The target was a bacterial SMI1/KNR4 family protein: MAPNDIATIESALGFFLPKSYVDVVTNYPAELANTEAPDFGLFDDPTLIIDANRTVRTDGYCGEPWPDQYVIIGENGCGDYYVVTKNATQFSVGFADHEAMECNPFASNLDEFVAKLIVEQNGG

The starting binder was a nanobody, numbered here sequentially along its chain: EVQLVESGGGVVQPGGSLRLSCVASRITVSEYNMAWYRQTPGNQRDWLATISRRGRTKYADSVKGRFTVSRDNAKNTVYLQMNSLRPEDTALYYCRDLRTGYWGQGTLVTVSS

All structures and changes in binding described here were predicted by computer, and none was measured in the lab.

## R to W at position 99

Predicted affinity for the target improved after swapping R to W at position 99, in the binder's CDR3 loop. The arginine had only grazed the target's T55 and Y81. Tryptophan lay against L48, D51 and A52 on a target helix and hydrogen-bonded to the target's E75. Its broad ring and NH donor probably suited this mix of nonpolar surface and acid. This variant became the template, the design on which further swaps were made.

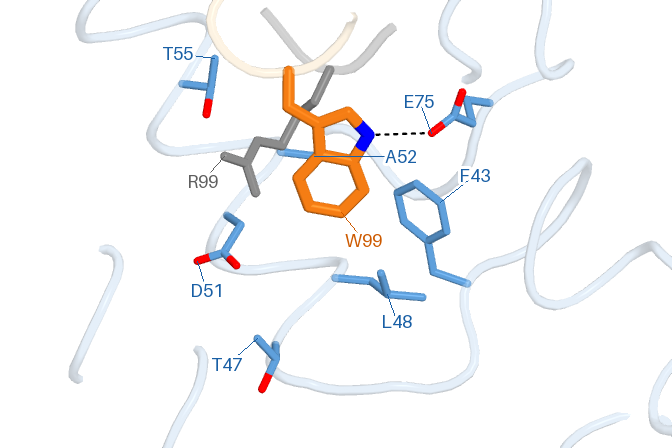
R to W at position 99, with the old side chain gray, the new one orange, and target residues including L48, D51, A52 and E75 blue. Throughout, dashed lines are the polar contacts of just the one model drawn; the discussion ignores those that don't recur across predictions.

## R to N at position 54

The model said that R to N at position 54, in CDR2, greatly weakened the interface. Arginine had formed salt bridges with the target's D39 and D44 and a hydrogen bond to its P38 backbone. With the shorter, neutral asparagine, the binder could not be placed reliably, suggesting that this acidic patch called for reach and positive charge.

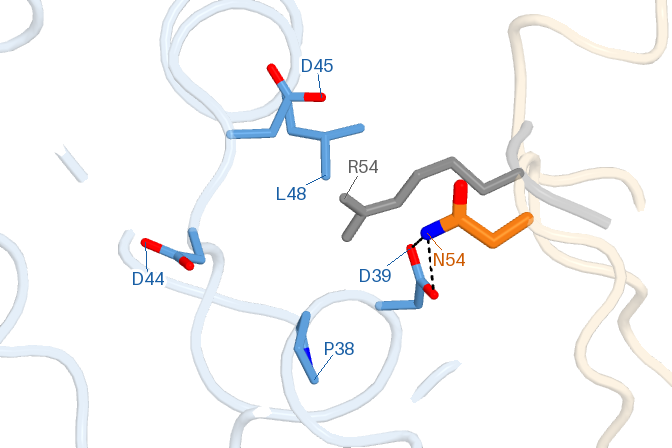
R to N at position 54, near the target's P38, D39 and D44.

## L to Y at position 98

The variant with L to Y at position 98, in CDR3, was predicted to perform far worse than the template. Leucine had rested against the target's G79, and tyrosine gave no dependable binding arrangement. Packing against glycine brings a side chain close to the backbone, perhaps leaving too little room for an aromatic ring.

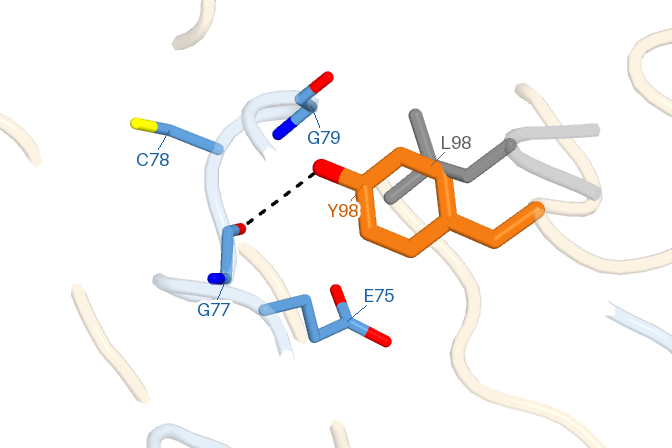
L to Y at position 98, beside the target's G77, C78 and G79.

## Positions 54, 58 and 99

Computed affinity fell sharply after combining R to S at position 54, K to H at position 58 and W to R at position 99. In the template, R54 had paired with target acids and W99 had covered the helix, while K58 in CDR2 had touched the target's F40 and hydrogen-bonded to its N76 backbone. No convincing complex emerged, and the loss could not be assigned to any one swap.

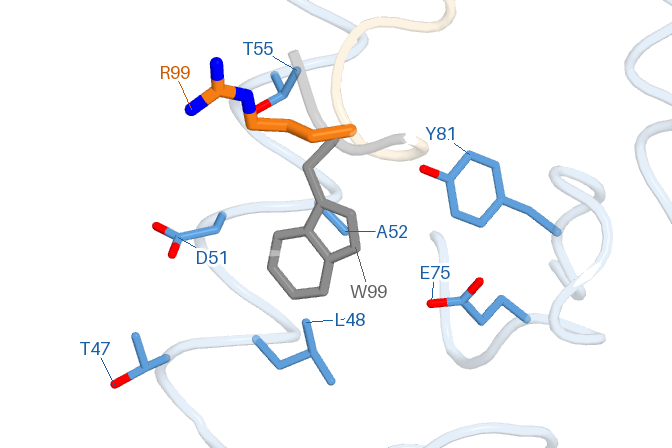
W to R at position 99, with the target's L48, D51, A52 and E75.

## S to R at position 52

According to the model, S to R at position 52, in CDR2, severely weakened the interface. Serine had nestled against the target's D39 and F40, hydrogen-bonding to D39. Arginine might seem a natural partner for that acid, but it left the binder's placement uncertain. Fit probably mattered more than charge here.

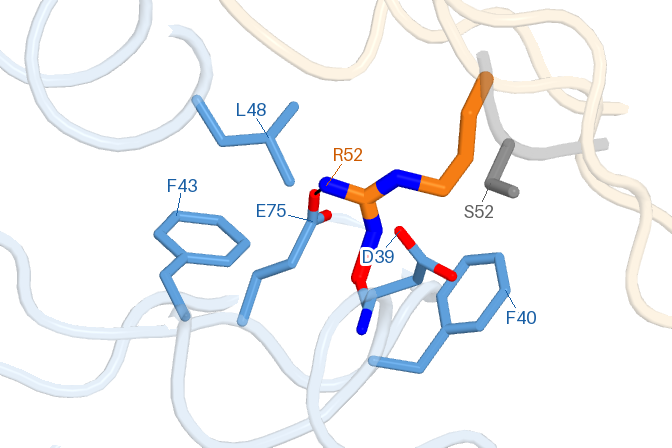
S to R at position 52, beside the target's D39 and F40.

## Positions 32, 50 and 56

A variant combining Y to R at position 32, T to S at position 50 and R to Y at position 56 was predicted to outperform the template. Position 32, in CDR1, had no consistent target contact before or after. In CDR2, S50 kept threonine's hydrogen bond to the target's G77 backbone but lost its packing against F40. Y56 lay against the target's T35 and E36, giving up arginine's salt bridge to D39.

Elsewhere, the binder's N33 picked up contacts with the target's D39 and F40, and its R53 gained a salt bridge to D39. No single swap could take the credit, and all three entered the template.

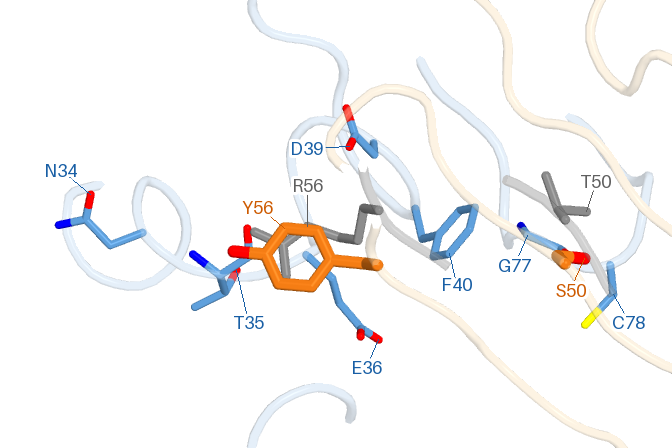
R to Y at position 56 and T to S at position 50, with the target's T35, E36, D39, F40 and G77.

## Y to H at position 102

Predicted affinity was essentially unchanged after Y to H at position 102, in CDR3. Tyrosine had only brushed the target's D59, and histidine made no lasting contact, so there was apparently little to lose. The template kept its tyrosine.

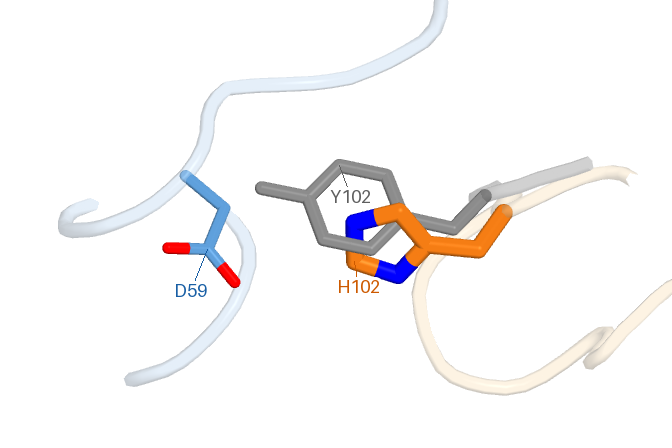
Y to H at position 102, near the target's D59.

## Y to F at position 56

The model said that Y to F at position 56 left the interface intact. Both rings sat against the target's T35 and E36, suggesting that tyrosine's hydroxyl contributed little. The swap was not carried forward.

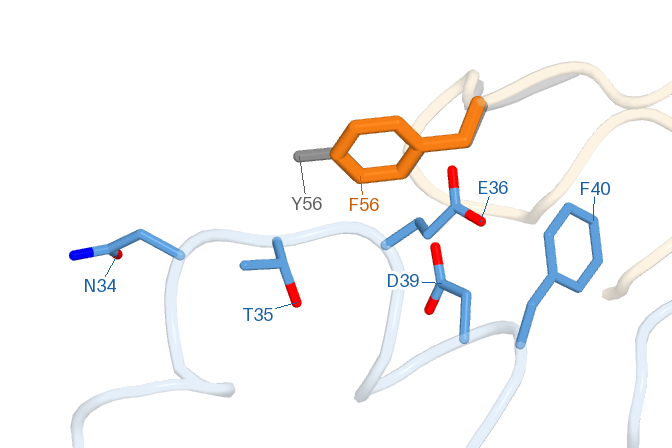
Y to F at position 56, beside the target's T35 and E36.

## R to K at position 53

The variant with R to K at position 53, in CDR2, was predicted to perform on par with the template. Arginine had formed salt bridges with the target's D39, D44 and D45, whereas lysine reached only D45. A positive charge near these acids may have been enough, whatever the exact pairing. Arginine stayed.

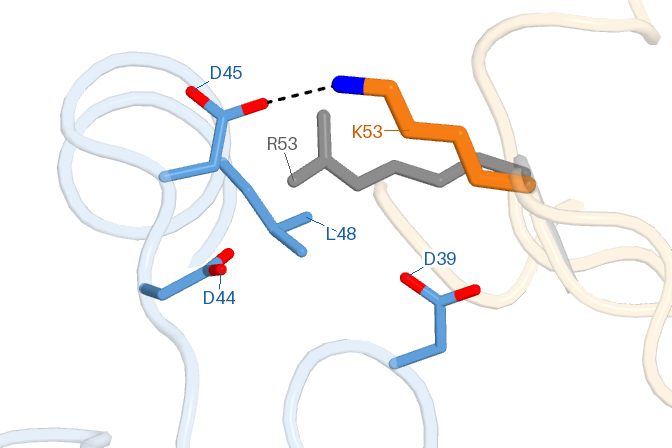
R to K at position 53, with the target's D39, D44 and D45.

## R to K at position 96

Modelled affinity dropped after R to K at position 96, in CDR3. Arginine had lightly touched the target's C62, G79 and H98, while lysine found no regular partner. The binder's R53 also lost its salt bridge to the target's D44, though the previous variant had tolerated losing that pairing. These small changes did not clearly explain the decline.

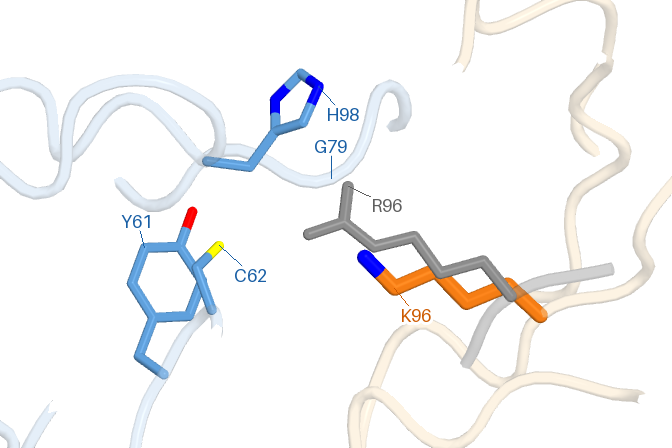
R to K at position 96, near the target's C62, G79 and H98.

## R to L at position 96

In the model, R to L at position 96 weakened the interface. Leucine made no sustained target contact, and the binder's R53 again let go of the target's D44. A new backbone hydrogen bond between the binder's T100 and the target's C62 did not compensate. Since lysine had also fallen short, arginine's length or flat tip may have mattered beyond its charge.

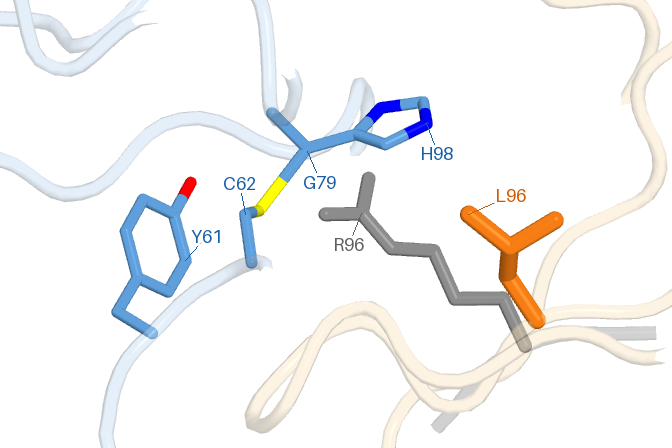
R to L at position 96, near the target's C62, G79 and H98.

## K to Y at position 58

With K to Y at position 58, the variant fared far worse than the template in the prediction. Lysine had lain along the target's F40 and donated a hydrogen bond to its N76 backbone, but tyrosine only skimmed those residues. A flexible chain ending in an amine could apparently do both jobs where a rigid ring could not.

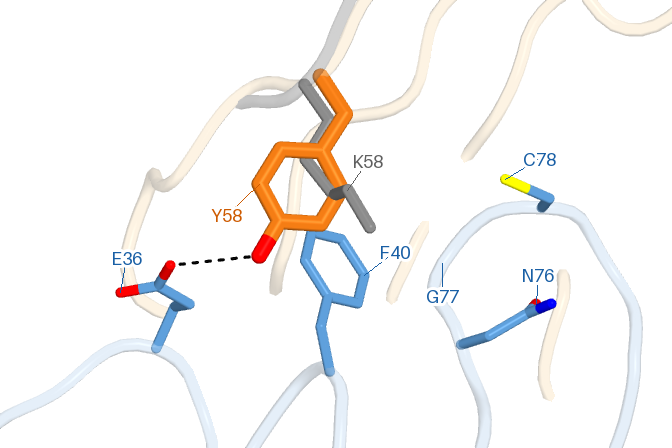
K to Y at position 58, beside the target's F40 and N76.

## Positions 54, 98 and 100

Expected affinity was reduced after R to L at position 54, L to M at position 98 and T to V at position 100. L54 kept its packing and backbone hydrogen bond with the target's D39 but could not form salt bridges. In CDR3, M98 touched the target's G79 in place of E75 and G77, and V100 made looser contact with the target's T55.

The binder's R32 and K58 gained salt bridges, while its framework residue Y37 lost a hydrogen bond to the target's C78. Losing the charge at position 54 was a plausible cause, given the earlier asparagine variant, but this combination did not isolate it.

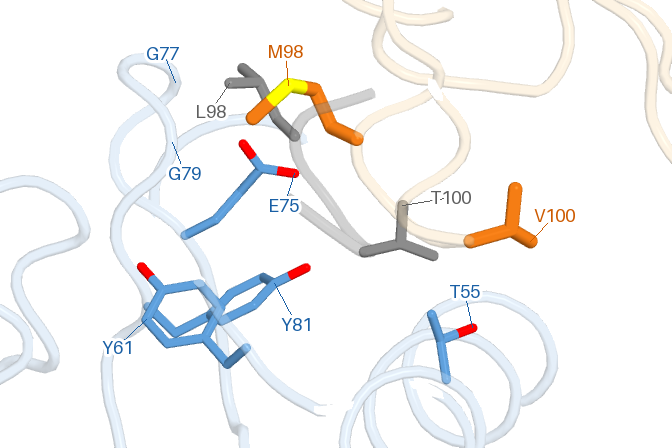
L to M at position 98 and T to V at position 100, with the target's T55, E75, G77, G79 and Y81.

## Positions 50, 56 and 58

The model said that S to R at position 50, Y to L at position 56 and K to F at position 58 together weakened the interface. R50 kept the hydrogen bond to the target's G77 and added a salt bridge to E36. However, L56 hardly reached the target, and F58 packed against its E36 and F40 without lysine's bond to N76.

The binder's framework residue W47 also lost its hold on the target's G77 and C78, and the binder's S52 lost its hydrogen bond to D39. The new contacts seemed to come at the expense of more useful ones.

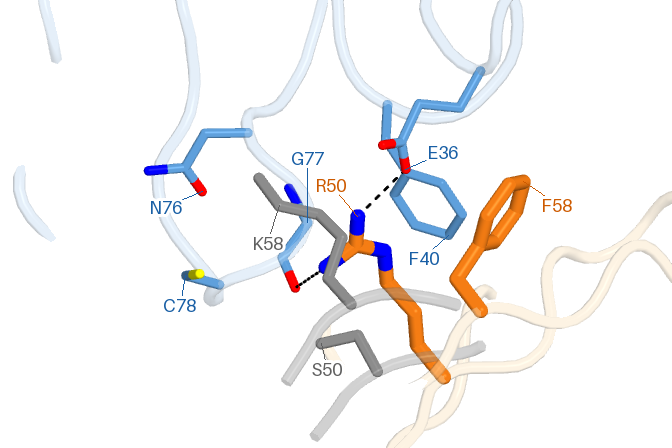
S to R at position 50 and K to F at position 58, with the target's E36, F40, N76 and G77.

## Y to W at position 56

The variant with Y to W at position 56 was predicted to roughly match the template. The larger ring kept contact with the target's T35 and E36 and extended to F40, while the binder's R53 lost its salt bridge to D44. Extra aromatic surface brought no evident benefit, and the template stayed as it was.

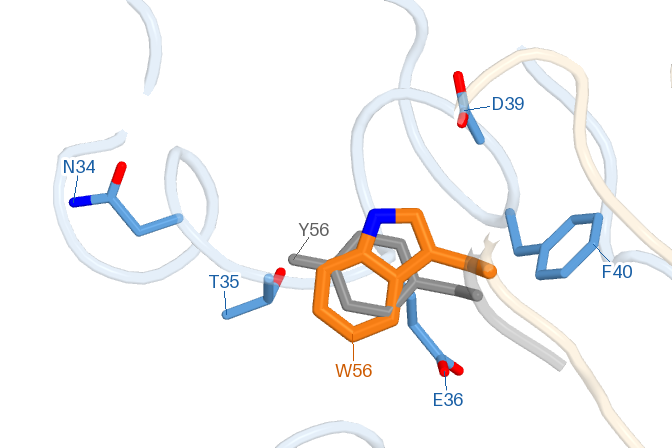
Y to W at position 56, beside the target's T35, E36 and F40.

## Y to R at position 56

Predicted affinity rose after Y to R at position 56, which restored the starting residue. Arginine stretched across the target's E36, D39 and F40 and formed a salt bridge with D39, something none of the aromatic rings could offer. Nearby, the binder's R53 traded the target's D39 for D51.

This variant became the template. In hindsight, the earlier combined gain probably came from position 32, position 50 or both, with the tyrosine carried along despite being the weaker option.

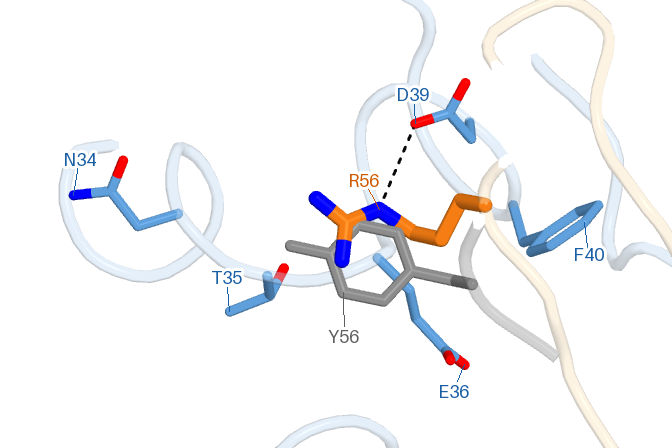
Y to R at position 56, beside the target's E36, D39 and F40.

## L to P at position 98

The model indicated that L to P at position 98 greatly weakened the interface. Leucine had packed against the target's G77, whereas proline only grazed G77 and G79. The binder's neighboring W99 also lost its backbone hydrogen bond to the target's Y81. Proline restricts the backbone and lacks an amide hydrogen, so it may have distorted this stretch of CDR3.

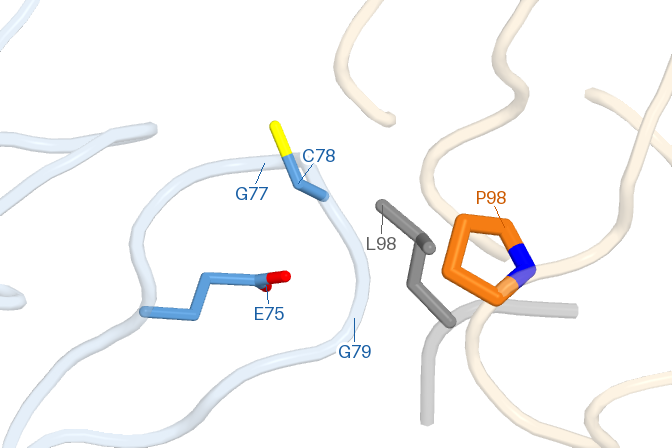
L to P at position 98, near the target's G77 and G79.

## N to T at position 33

The variant with N to T at position 33, in CDR1, was predicted to perform better than the template. Like asparagine, threonine touched and hydrogen-bonded to the target's E75, so its own contacts did not explain the gain. The effect may have been indirect, as the binder's R53, R96 and L98 gained contacts with the target's L48, H98 and G79, respectively. The swap was kept.

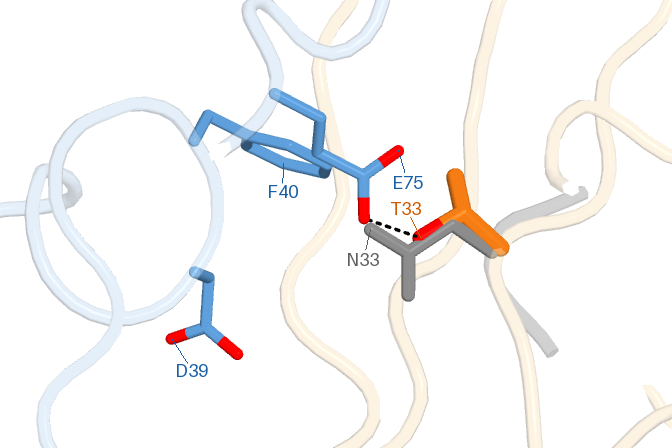
N to T at position 33, with the target's D39, F40 and E75.

## The resulting design

That last variant was the best overall, and was predicted to bind far better than the starting nanobody. It carried Y to R at position 32, N to T at position 33, T to S at position 50 and R to W at position 99.

Its sequence was: EVQLVESGGGVVQPGGSLRLSCVASRITVSERTMAWYRQTPGNQRDWLASISRRGRTKYADSVKGRFTVSRDNAKNTVYLQMNSLRPEDTALYYCRDLWTGYWGQGTLVTVSS

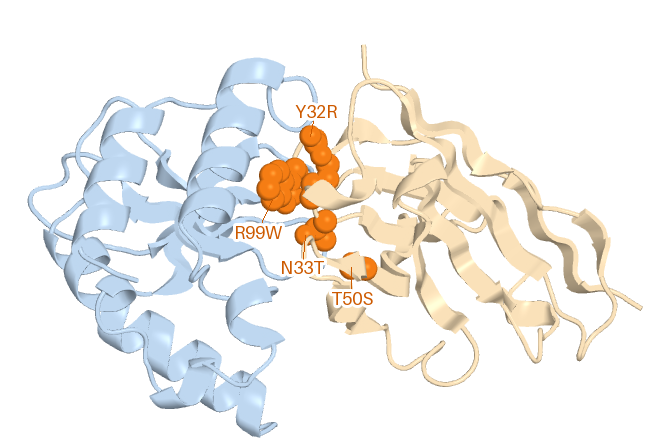
The whole final complex, with the target pale blue, the binder pale orange and the side chains that differ from the start as orange spheres.

## What this target wanted

The predictions favored a positively charged CDR2 facing the target's acids, with arginine at binder positions 54 and 56 and either arginine or lysine at 53. Around the target's F40 and its N76 to C78 loop, they favored small serines at binder positions 50 and 52 and lysine at 58. The binder's Y37 and W47, never varied, added hydrogen bonds to that loop's backbone.

In CDR3, the preferred residues were tryptophan at 99 to cover the target helix, leucine at 98 against the glycine-rich loop, and arginine at 96 beside the target's H98. In CDR1, threonine at 33 was the favored partner for the target's E75.

The predictions argued against removing the charge at binder position 54, crowding 52, putting an aromatic ring at 58, using tyrosine or proline at 98, or shortening the arginine at 96. Even on this acidic surface, positive charge appeared to help only where the side chain also fit.